Designing a minibinder against a DUF3077 domain-containing protein

The target was a DUF3077 domain-containing protein from Pseudomonadota, possibly just one domain of it.

Target sequence: MFAKLKDDQLTTTQQTFHRCPGGGWPLFCVREGVPTESALEHASNLLSCVHYVAQQAADGPATGMAKALWTVMHMVEAANAIVDASVERAGE

The site was a largely hydrophobic helical surface with some polar side chains and a short loop. A 93-residue minibinder lay against it with two helices.

Starting design: GEESSSSIAVILIAILALLIIIFVAIRKTKNKELLKKIRKDLKKAKKKLKALMDYPRDGDPEEALKEFAKDDIESLIELLDEISDELEEYKES

Predicted structure:
């Protein structure tokens, strides 16, 4: 029981992503202090969705390919930020 | 005697505790390295996507992009499968 509470104390650092065109201002960040187990579960869910979209892009017609790739890029960037935020804390 | 039996029990408990400590340490090291591998693979996926998004598309952009990207999308899907497996392994460890 207490060991589970200690594992939940491993938390994310702040990691920004999704920069605005031209200015480089990030619109989003991984908030600091999220339990890494929960954050990585969310990253896993994002990548599952990305896999589906990428598969549809591979199997389907060219219509919407650019939007599919932007969607995939957006979600991969978010998942990468979550993992970066978790690695920095785990490296302590 | 009973003192000897009691000493053996203490030694066995100490050995068990040491094995648990070693197991926890090995698990922590493995989890760290796996998370770093996940990060590396995600950066690889991001790099592939960036190259696709930078592809010049002056003509029929969607047909040209799909033809250009065909092998890279398949490679990306394989990489995403690998990352999913790594994340599942991390969650189970």
């Amino acid at each position: 029981m207490f060991a589970k509470l200690k594992d939940d104390q491993l938390t994310t650092t702040q990691q920004t992503f999704h920069r605005c065109p031209g200015g480089g201002w990030p619109l989003f960040c991984v908030r600091e202090g999220v339990p890494t187990e929960s954050a990585l579960e969310h990253a896993s869910n994002l990548l599952s969705c990305v896999h589906y979209v990428a598969q549809q892009a591979a199997d389907g017609p060219a219509t919407g390919m650019a939007k599919a790739l932007w969607t995939v890029m957006h979600m991969v960037e978010a998942a990468n930020a979550i993992v970066d935020a978790s690695v920095e804390r785990a490296g302590e | 005697g009973e003192e000897s039996s009691s000493s053996i029990a203490v030694i066995l408990i100490a050995i068990l505790a040491l094995l648990i400590i070693i197991f926890v340490a090995i698990r922590k090291t493995k989890n760290k390295e796996l998370l770093k591998k996940i990060r590396k693979d995600l950066k690889k996926a991001k790099k592939k996507l960036k190259a696709l998004m930078d592809y010049p598309r002056d003509g029929d952009p969607e047909e040209a992009l799909k033809e250009f990207a065909k092998d890279d999308i398949e490679s990306l899907i394989e990489l995403l499968d690998e990352i999913s497996d790594e994340l599942e392994e991390y969650k189970e460890s």

All structures and binding effects here came from computer prediction, not laboratory measurement. Each variant was built on and compared with the baseline, meaning the best design so far. Replacements always refer to the binder.

1. The first variant changed aspartate 81 to asparagine and lysine 91 to glutamine. Asp81 had hydrogen-bonded to target His51, and Lys91 had formed a salt bridge with target Glu41. With both installed, the design was predicted to be an equivalent binder, so the baseline stayed. Asn81 kept the hydrogen bond, while Gln91 only grazed the target. Neither charge seemed essential.

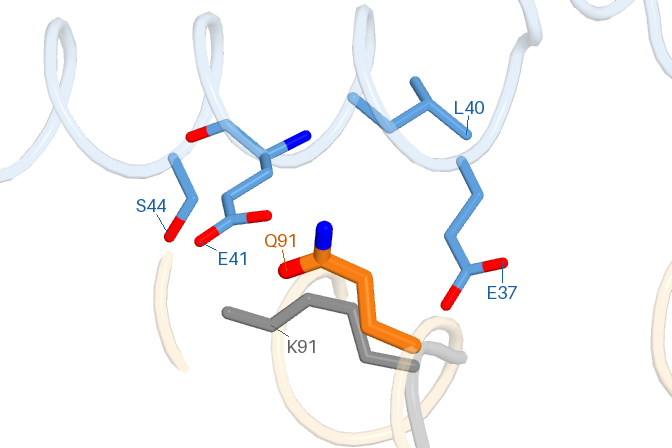
Lysine 91 to glutamine near target Leu40, Glu41 and Ser44, with the old side chain gray, the new one orange and target residues blue. The close-ups each come from a single predicted structure, whose polar contacts are dashed; the text follows the consensus of the predictions, so the two can differ.

2. Next came lysine 46 to leucine and leucine 87 to glutamate. Lys46 had rested on target Glu77, and Leu87 on target Leu40 and Ser44. After these replacements, the model showed a large loss in affinity. The pose shifted, Leu46 met target Val76, Glu77 and Asn80, and Glu87 traded its packing for a backbone hydrogen bond to target Glu37. Putting a charge on a greasy contact was a plausible cause, though either replacement could have contributed.

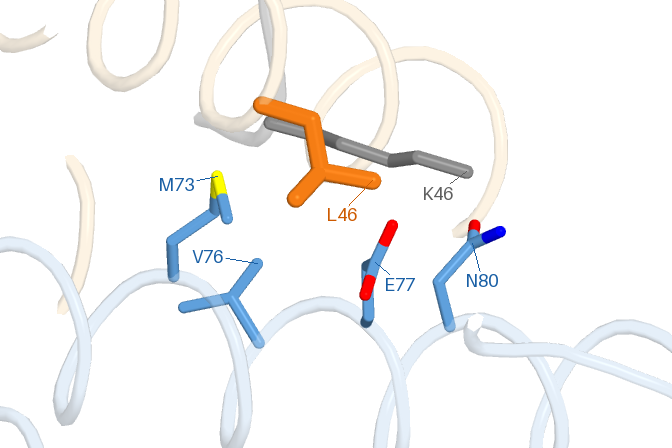
Lysine 46 to leucine beside target Val76, Glu77 and Asn80.

3. This variant changed leucine 80 to isoleucine and leucine 87 to tryptophan. Leu80 had sat against target Val50 and His51, and Leu87 against target Leu40 and Ser44. Carrying both, the binder was predicted to attach less firmly. The new residues kept those partners, and Trp87 added a hydrogen bond to Ser44, but binder Lys91 lost its salt bridge. Perhaps the branched isoleucine or the bulky indole fitted less comfortably than leucine.

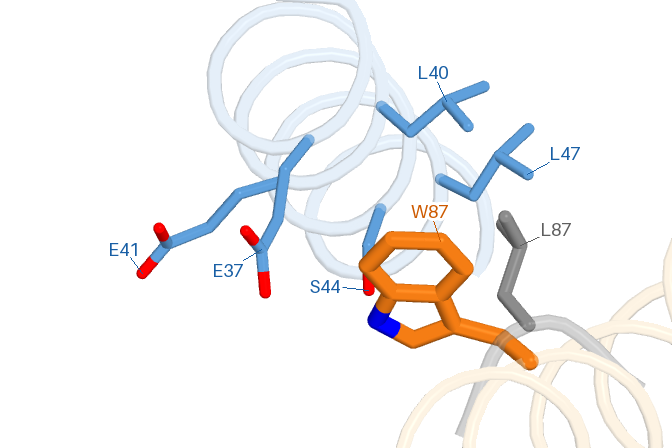
Leucine 87 to tryptophan near target Leu40, Ser44 and Leu47.

4. Here the replacements were leucine 65 to glutamate and lysine 66 to valine. Leu65 had touched target Met65, Ala66 and Leu69, while Lys66 had lain along the target loop, hydrogen-bonding to the backbone of Ala57 and Gly60. The prediction was that the pair left binding about unchanged. Glu65 made no lasting contact and Val66 only brushed target Met65. Binder Lys70 reached target Ala58, possibly compensating in part.

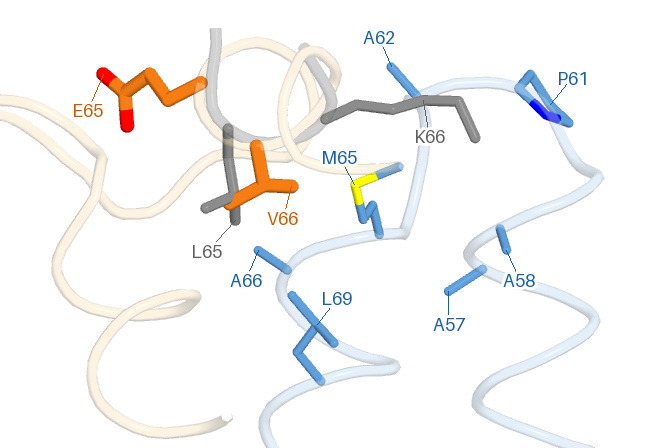
Leucine 65 to glutamate and lysine 66 to valine near target Ala62, Met65 and Leu69.

5. The next variant changed leucine 42 to proline and isoleucine 73 to tryptophan. Leu42 had nestled among target Leu47, Ala79, Asn80 and Val83, and Ile73 against target Ala58, Met65 and Leu69. With these installed, the design was predicted to be a far inferior binder. It took a different pose, with Pro42 on target Val87 and Trp73 on target Leu47, Val50 and His51. Proline disrupts helices and tryptophan needs room, so either could have spoiled the original fit.

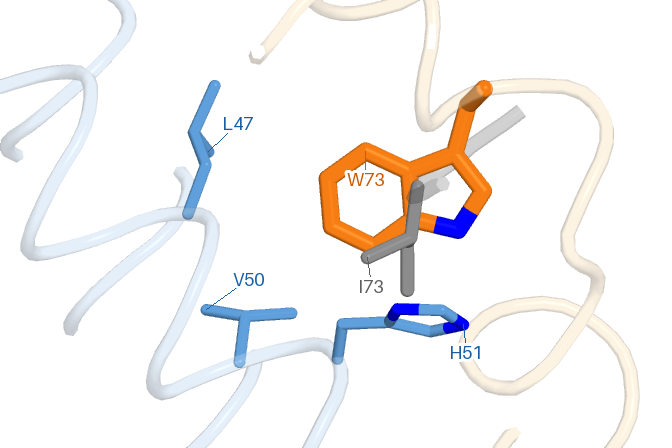
Isoleucine 73 to tryptophan by target Leu47, Val50 and His51, with the old binder laid onto the new pose.

6. Then came arginine 39 to glutamine and lysine 46 to methionine. Arg39 had leaned on target Asp84 and Val87, and Lys46 on target Glu77. After these replacements, the binder showed a predicted gain in affinity and became the baseline. Gln39 hydrogen-bonded to Asp84 and touched target Val83 and Val87, while Met46 spread over target Met73, Val76, Glu77 and Asn80. Flexible methionine plausibly suited this partly greasy patch, but its share could not be separated from the glutamine's.

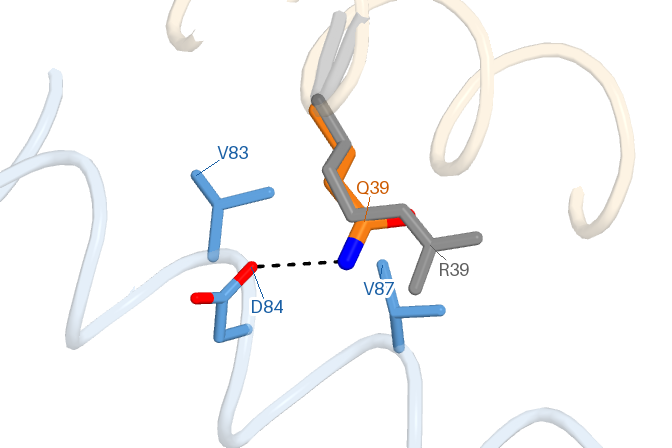
Arginine 39 to glutamine beside target Val83, Asp84 and Val87.

7. This variant changed lysine 43 to arginine and lysine 66 to methionine. Lys43 had bonded to target Asn80 and Asp84, and Lys66 had touched target Gly60, Ala62 and Met65. Carrying both, the binder was expected to attach about as firmly as the baseline, which stayed. Arg43 kept the Asp84 salt bridge and Met66 kept the packing. Each lost a hydrogen bond, apparently at little cost.

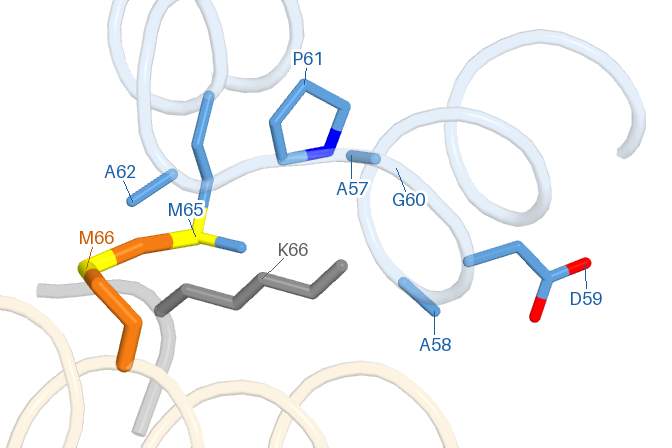
Lysine 66 to methionine near target Gly60, Ala62 and Met65.

8. The replacements here were leucine 52 to valine and leucine 65 to phenylalanine. Both leucines had touched target Leu69, with Leu65 also on target Met65 and Ala66. The model suggested that they left binding essentially unchanged. Val52 hardly reached Leu69, while Phe65 covered Met65 and Leu69. Having accepted both glutamate and phenylalanine, binder position 65 looked permissive.

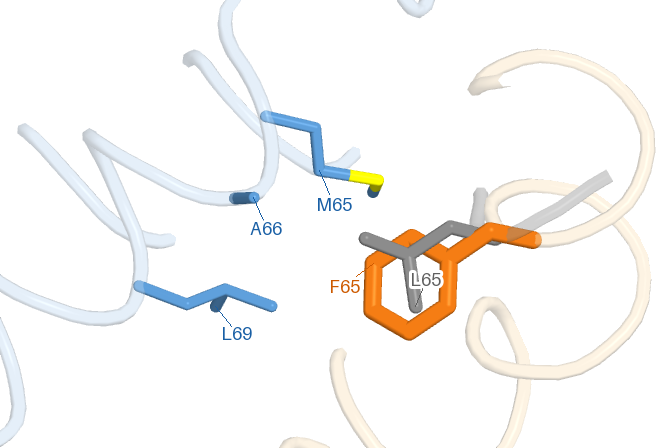
Leucine 65 to phenylalanine beside target Met65, Ala66 and Leu69.

9. Next were leucine 42 to valine and lysine 43 to histidine. Leu42 had contacted target Leu47, Ala79, Asn80 and Val83, and Lys43 target Asn80 and Asp84. With both installed, the design was predicted to be a comparable binder. Val42 retained only Asn80, and His43 lost the salt bridge. The contacts did not explain why so much could go at no apparent cost.

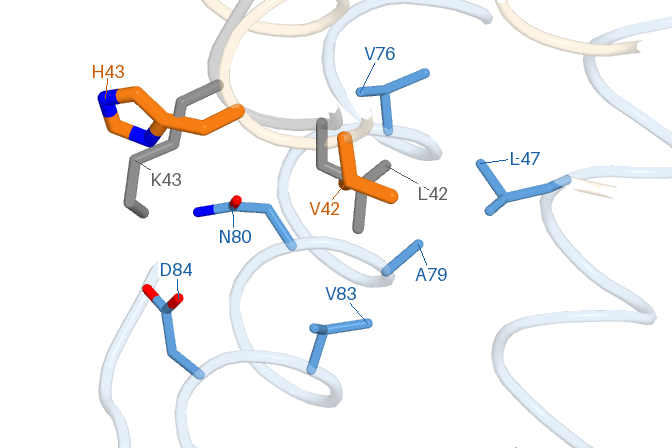
Leucine 42 to valine and lysine 43 to histidine near target Leu47, Asn80, Val83 and Asp84.

10. This variant changed leucine 35 to valine and glutamate 63 to isoleucine. Leu35 had bridged target Leu40, Ser86 and Val87, and Glu63 had touched target Ala62. After these replacements, the binder showed a modelled loss in affinity. Val35 reached only Val87, and Ile63 scarcely met Ala62. Valine was probably too short to span the patch, although the isoleucine may also have mattered.

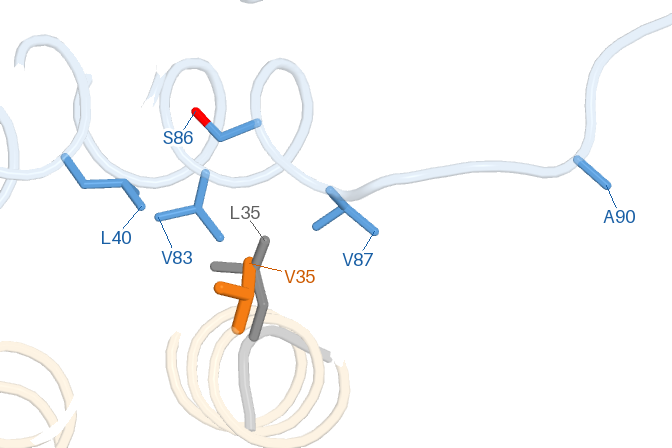
Leucine 35 to valine near target Leu40, Ser86 and Val87.

11. Then came lysine 28 to arginine and tyrosine 90 to leucine. Lys28 had skimmed target Glu92, and Tyr90 had rested on target Leu40. Carrying these, the binder was predicted to attach with similar firmness. Arg28 brushed target Leu5 and Lys6, and Leu90 made only faint contact with Leu40. Both positions seemed peripheral.

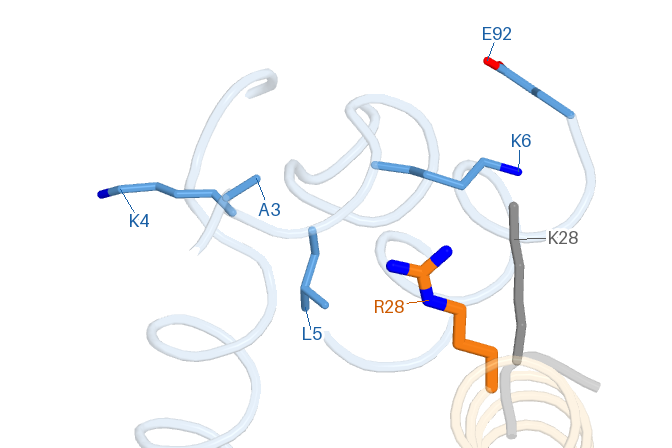
Lysine 28 to arginine near target Leu5, Lys6 and Glu92.

12. The next pair was lysine 66 to valine and isoleucine 77 to alanine. Lys66 had lain on target Gly60, Ala62 and Met65, and Ile77 on target His51, Ala54 and Gln55. The computed verdict was that binding stayed about level. Val66 kept Ala62, and Ala77 kept Ala54 and Gln55. New hydrogen bonds, from binder Lys70 to the target Gly60 backbone and binder Glu74 to target Gln55, may have offset the losses.

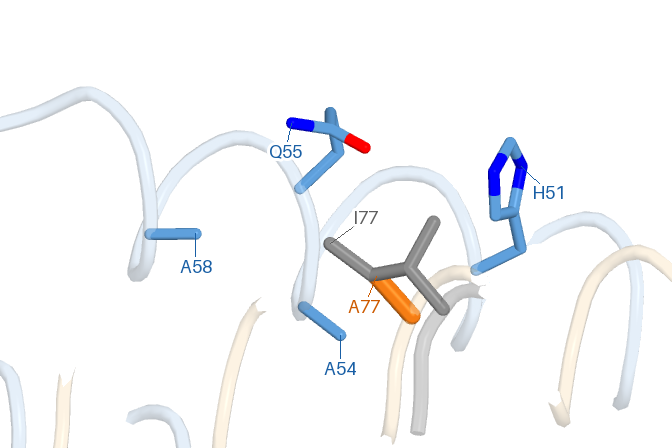
Isoleucine 77 to alanine beside target His51, Ala54 and Gln55.

13. This variant changed proline 56 to phenylalanine and serine 84 to leucine. Neither old residue had touched the target consistently. With both installed, the design was predicted to be a superior binder and became the baseline. Phe56 settled on target Met65, Ala66 and Leu69, and Leu84 on target Ser44, Leu47 and Ser48. Binder Asp60 also engaged the target loop. Burying more hydrophobic surface at two separate spots probably helped, though neither replacement was tried alone.

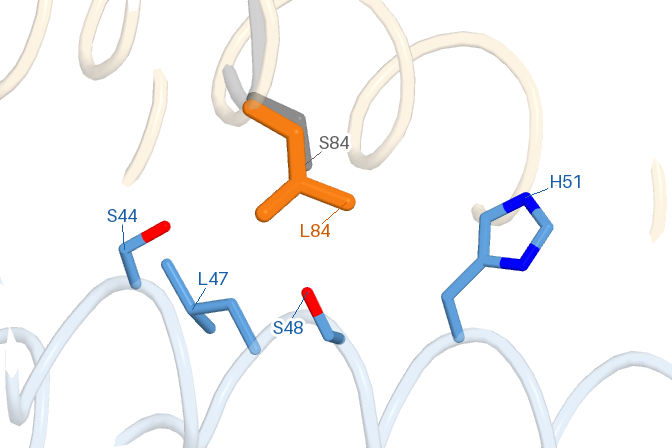
Serine 84 to leucine beside target Ser44, Leu47 and Ser48.

14. Here the replacements were glutamate 62 to serine and glutamate 86 to glutamine. Neither glutamate had a stable target partner in this baseline. After the change, the binder showed predicted parity in affinity. Ser62 only grazed target Ala62 and Gln86 stayed clear, so there was probably little to gain or lose.

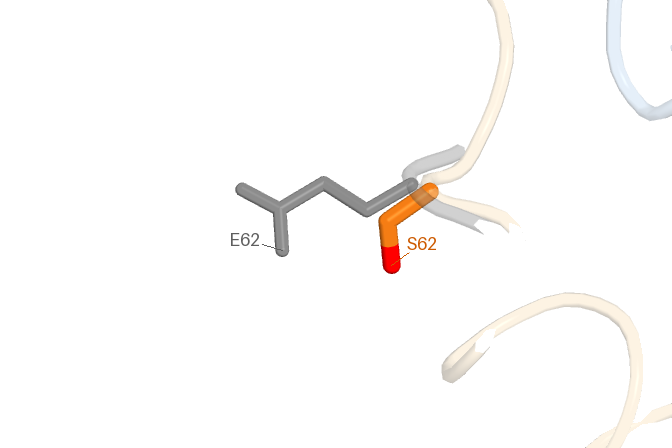
Glutamate 62 to serine, with no target residue close enough to be drawn.

15. Next came leucine 42 to methionine and leucine 76 to glutamine. Leu42 had sat on target Leu47 and Val83, while Leu76 had lightly touched target Val72. Carrying both, the binder was predicted to attach much less firmly. Met42 reached target Leu47, Val76, Ala79 and Asn80, Gln76 had no regular partner, and binder Asp60 lost its hold on the target loop. Since position 42 had tolerated valine, I suspected that polar Gln76 disturbed the binder's own packing, but methionine could also have been a poor fit.

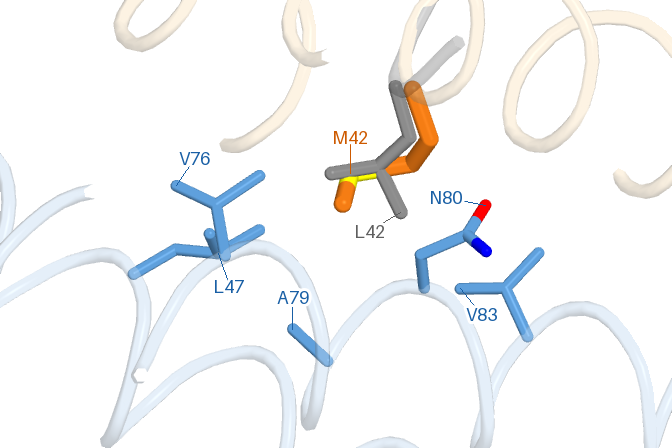
Leucine 42 to methionine among target Leu47, Val76, Ala79 and Asn80.

16. This variant changed lysine 43 to arginine and lysine 91 to phenylalanine. Lys43 had bonded to target Asn80 and Asp84, and Lys91 had only skimmed target Glu41. The model's estimate was that the pair left binding unchanged. Arg43 again kept the salt bridge, and Phe91 lay across target Leu40, Glu41 and Ser44. Extra packing at this edge apparently added little.

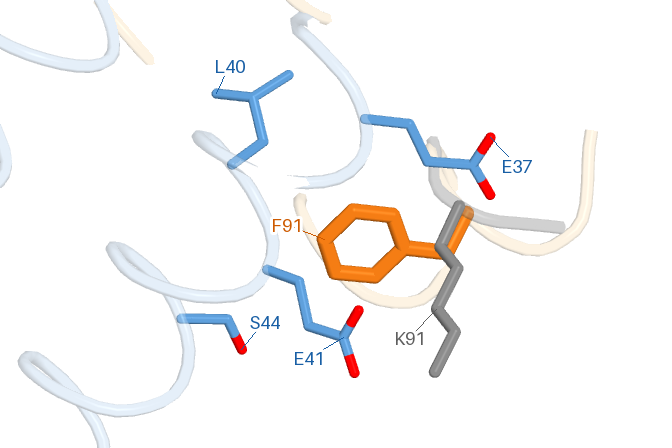
Lysine 91 to phenylalanine beside target Leu40, Glu41 and Ser44.

17. These replacements were leucine 35 to aspartate and leucine 80 to alanine. Leu35 had spanned target Leu40, Ser86 and Val87, and Leu80 had covered target Val50 and His51. With both installed, the design was predicted to be a far inferior binder. The model could not place it reliably, so no new contacts could be read. A charge facing one hydrophobic patch and a gap over another were plausible causes.

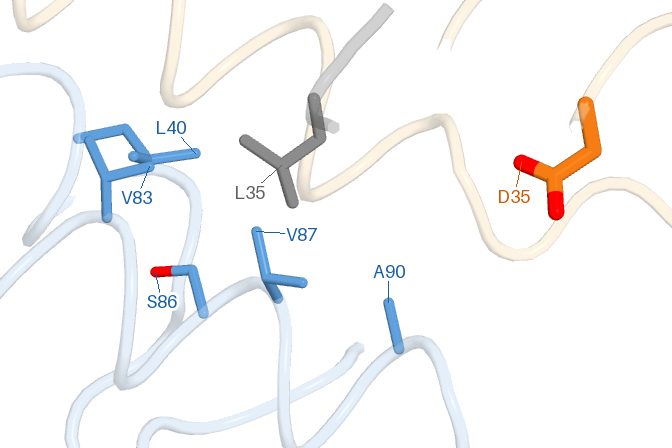
Leucine 35 to aspartate near target Leu40, Ser86 and Val87, with the variant laid onto the earlier design's pose.

The best design overall was variant 13, which carried arginine 39 to glutamine, lysine 46 to methionine, proline 56 to phenylalanine and serine 84 to leucine. It was predicted to bind better than the starting design, with a confidently modelled interface.

Final design: GEESSSSIAVILIAILALLIIIFVAIRKTKNKELLKKIQKDLKKAMKKLKALMDYFRDGDPEEALKEFAKDDIESLIELLDEILDELEEYKES

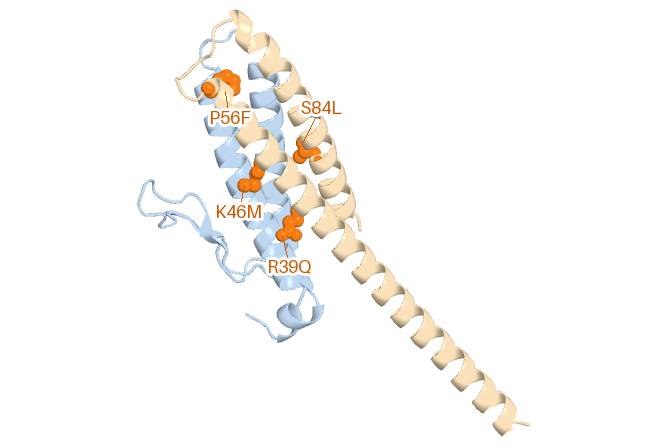
The final complex, with the target pale blue, the binder pale orange and side chains that differ from the start shown as orange spheres.

For this target, the predictions favored broad hydrophobic coverage from both binder helices. That meant Leu35 on target Leu40 and Val87, Met46 near target Glu77 and Asn80, Phe56 on target Met65 and Leu69, Leu80 on target Val50 and His51, and Leu84 and Leu87 around target Ser44. Neutral, polar Gln39 appeared to suit target Asp84. Binder positions 43, 65, 66 and 91 accepted varied side chains, and their charges or contacts seemed dispensable.

The predictions disfavored every variant that replaced binder Leu35, Leu80 or Leu87, particularly with an acidic residue at 35 or 87. They also disfavored proline at 42 with tryptophan at 73, and methionine at 42 with glutamine at 76. Because all replacements came in pairs, each single-position preference remained an inference.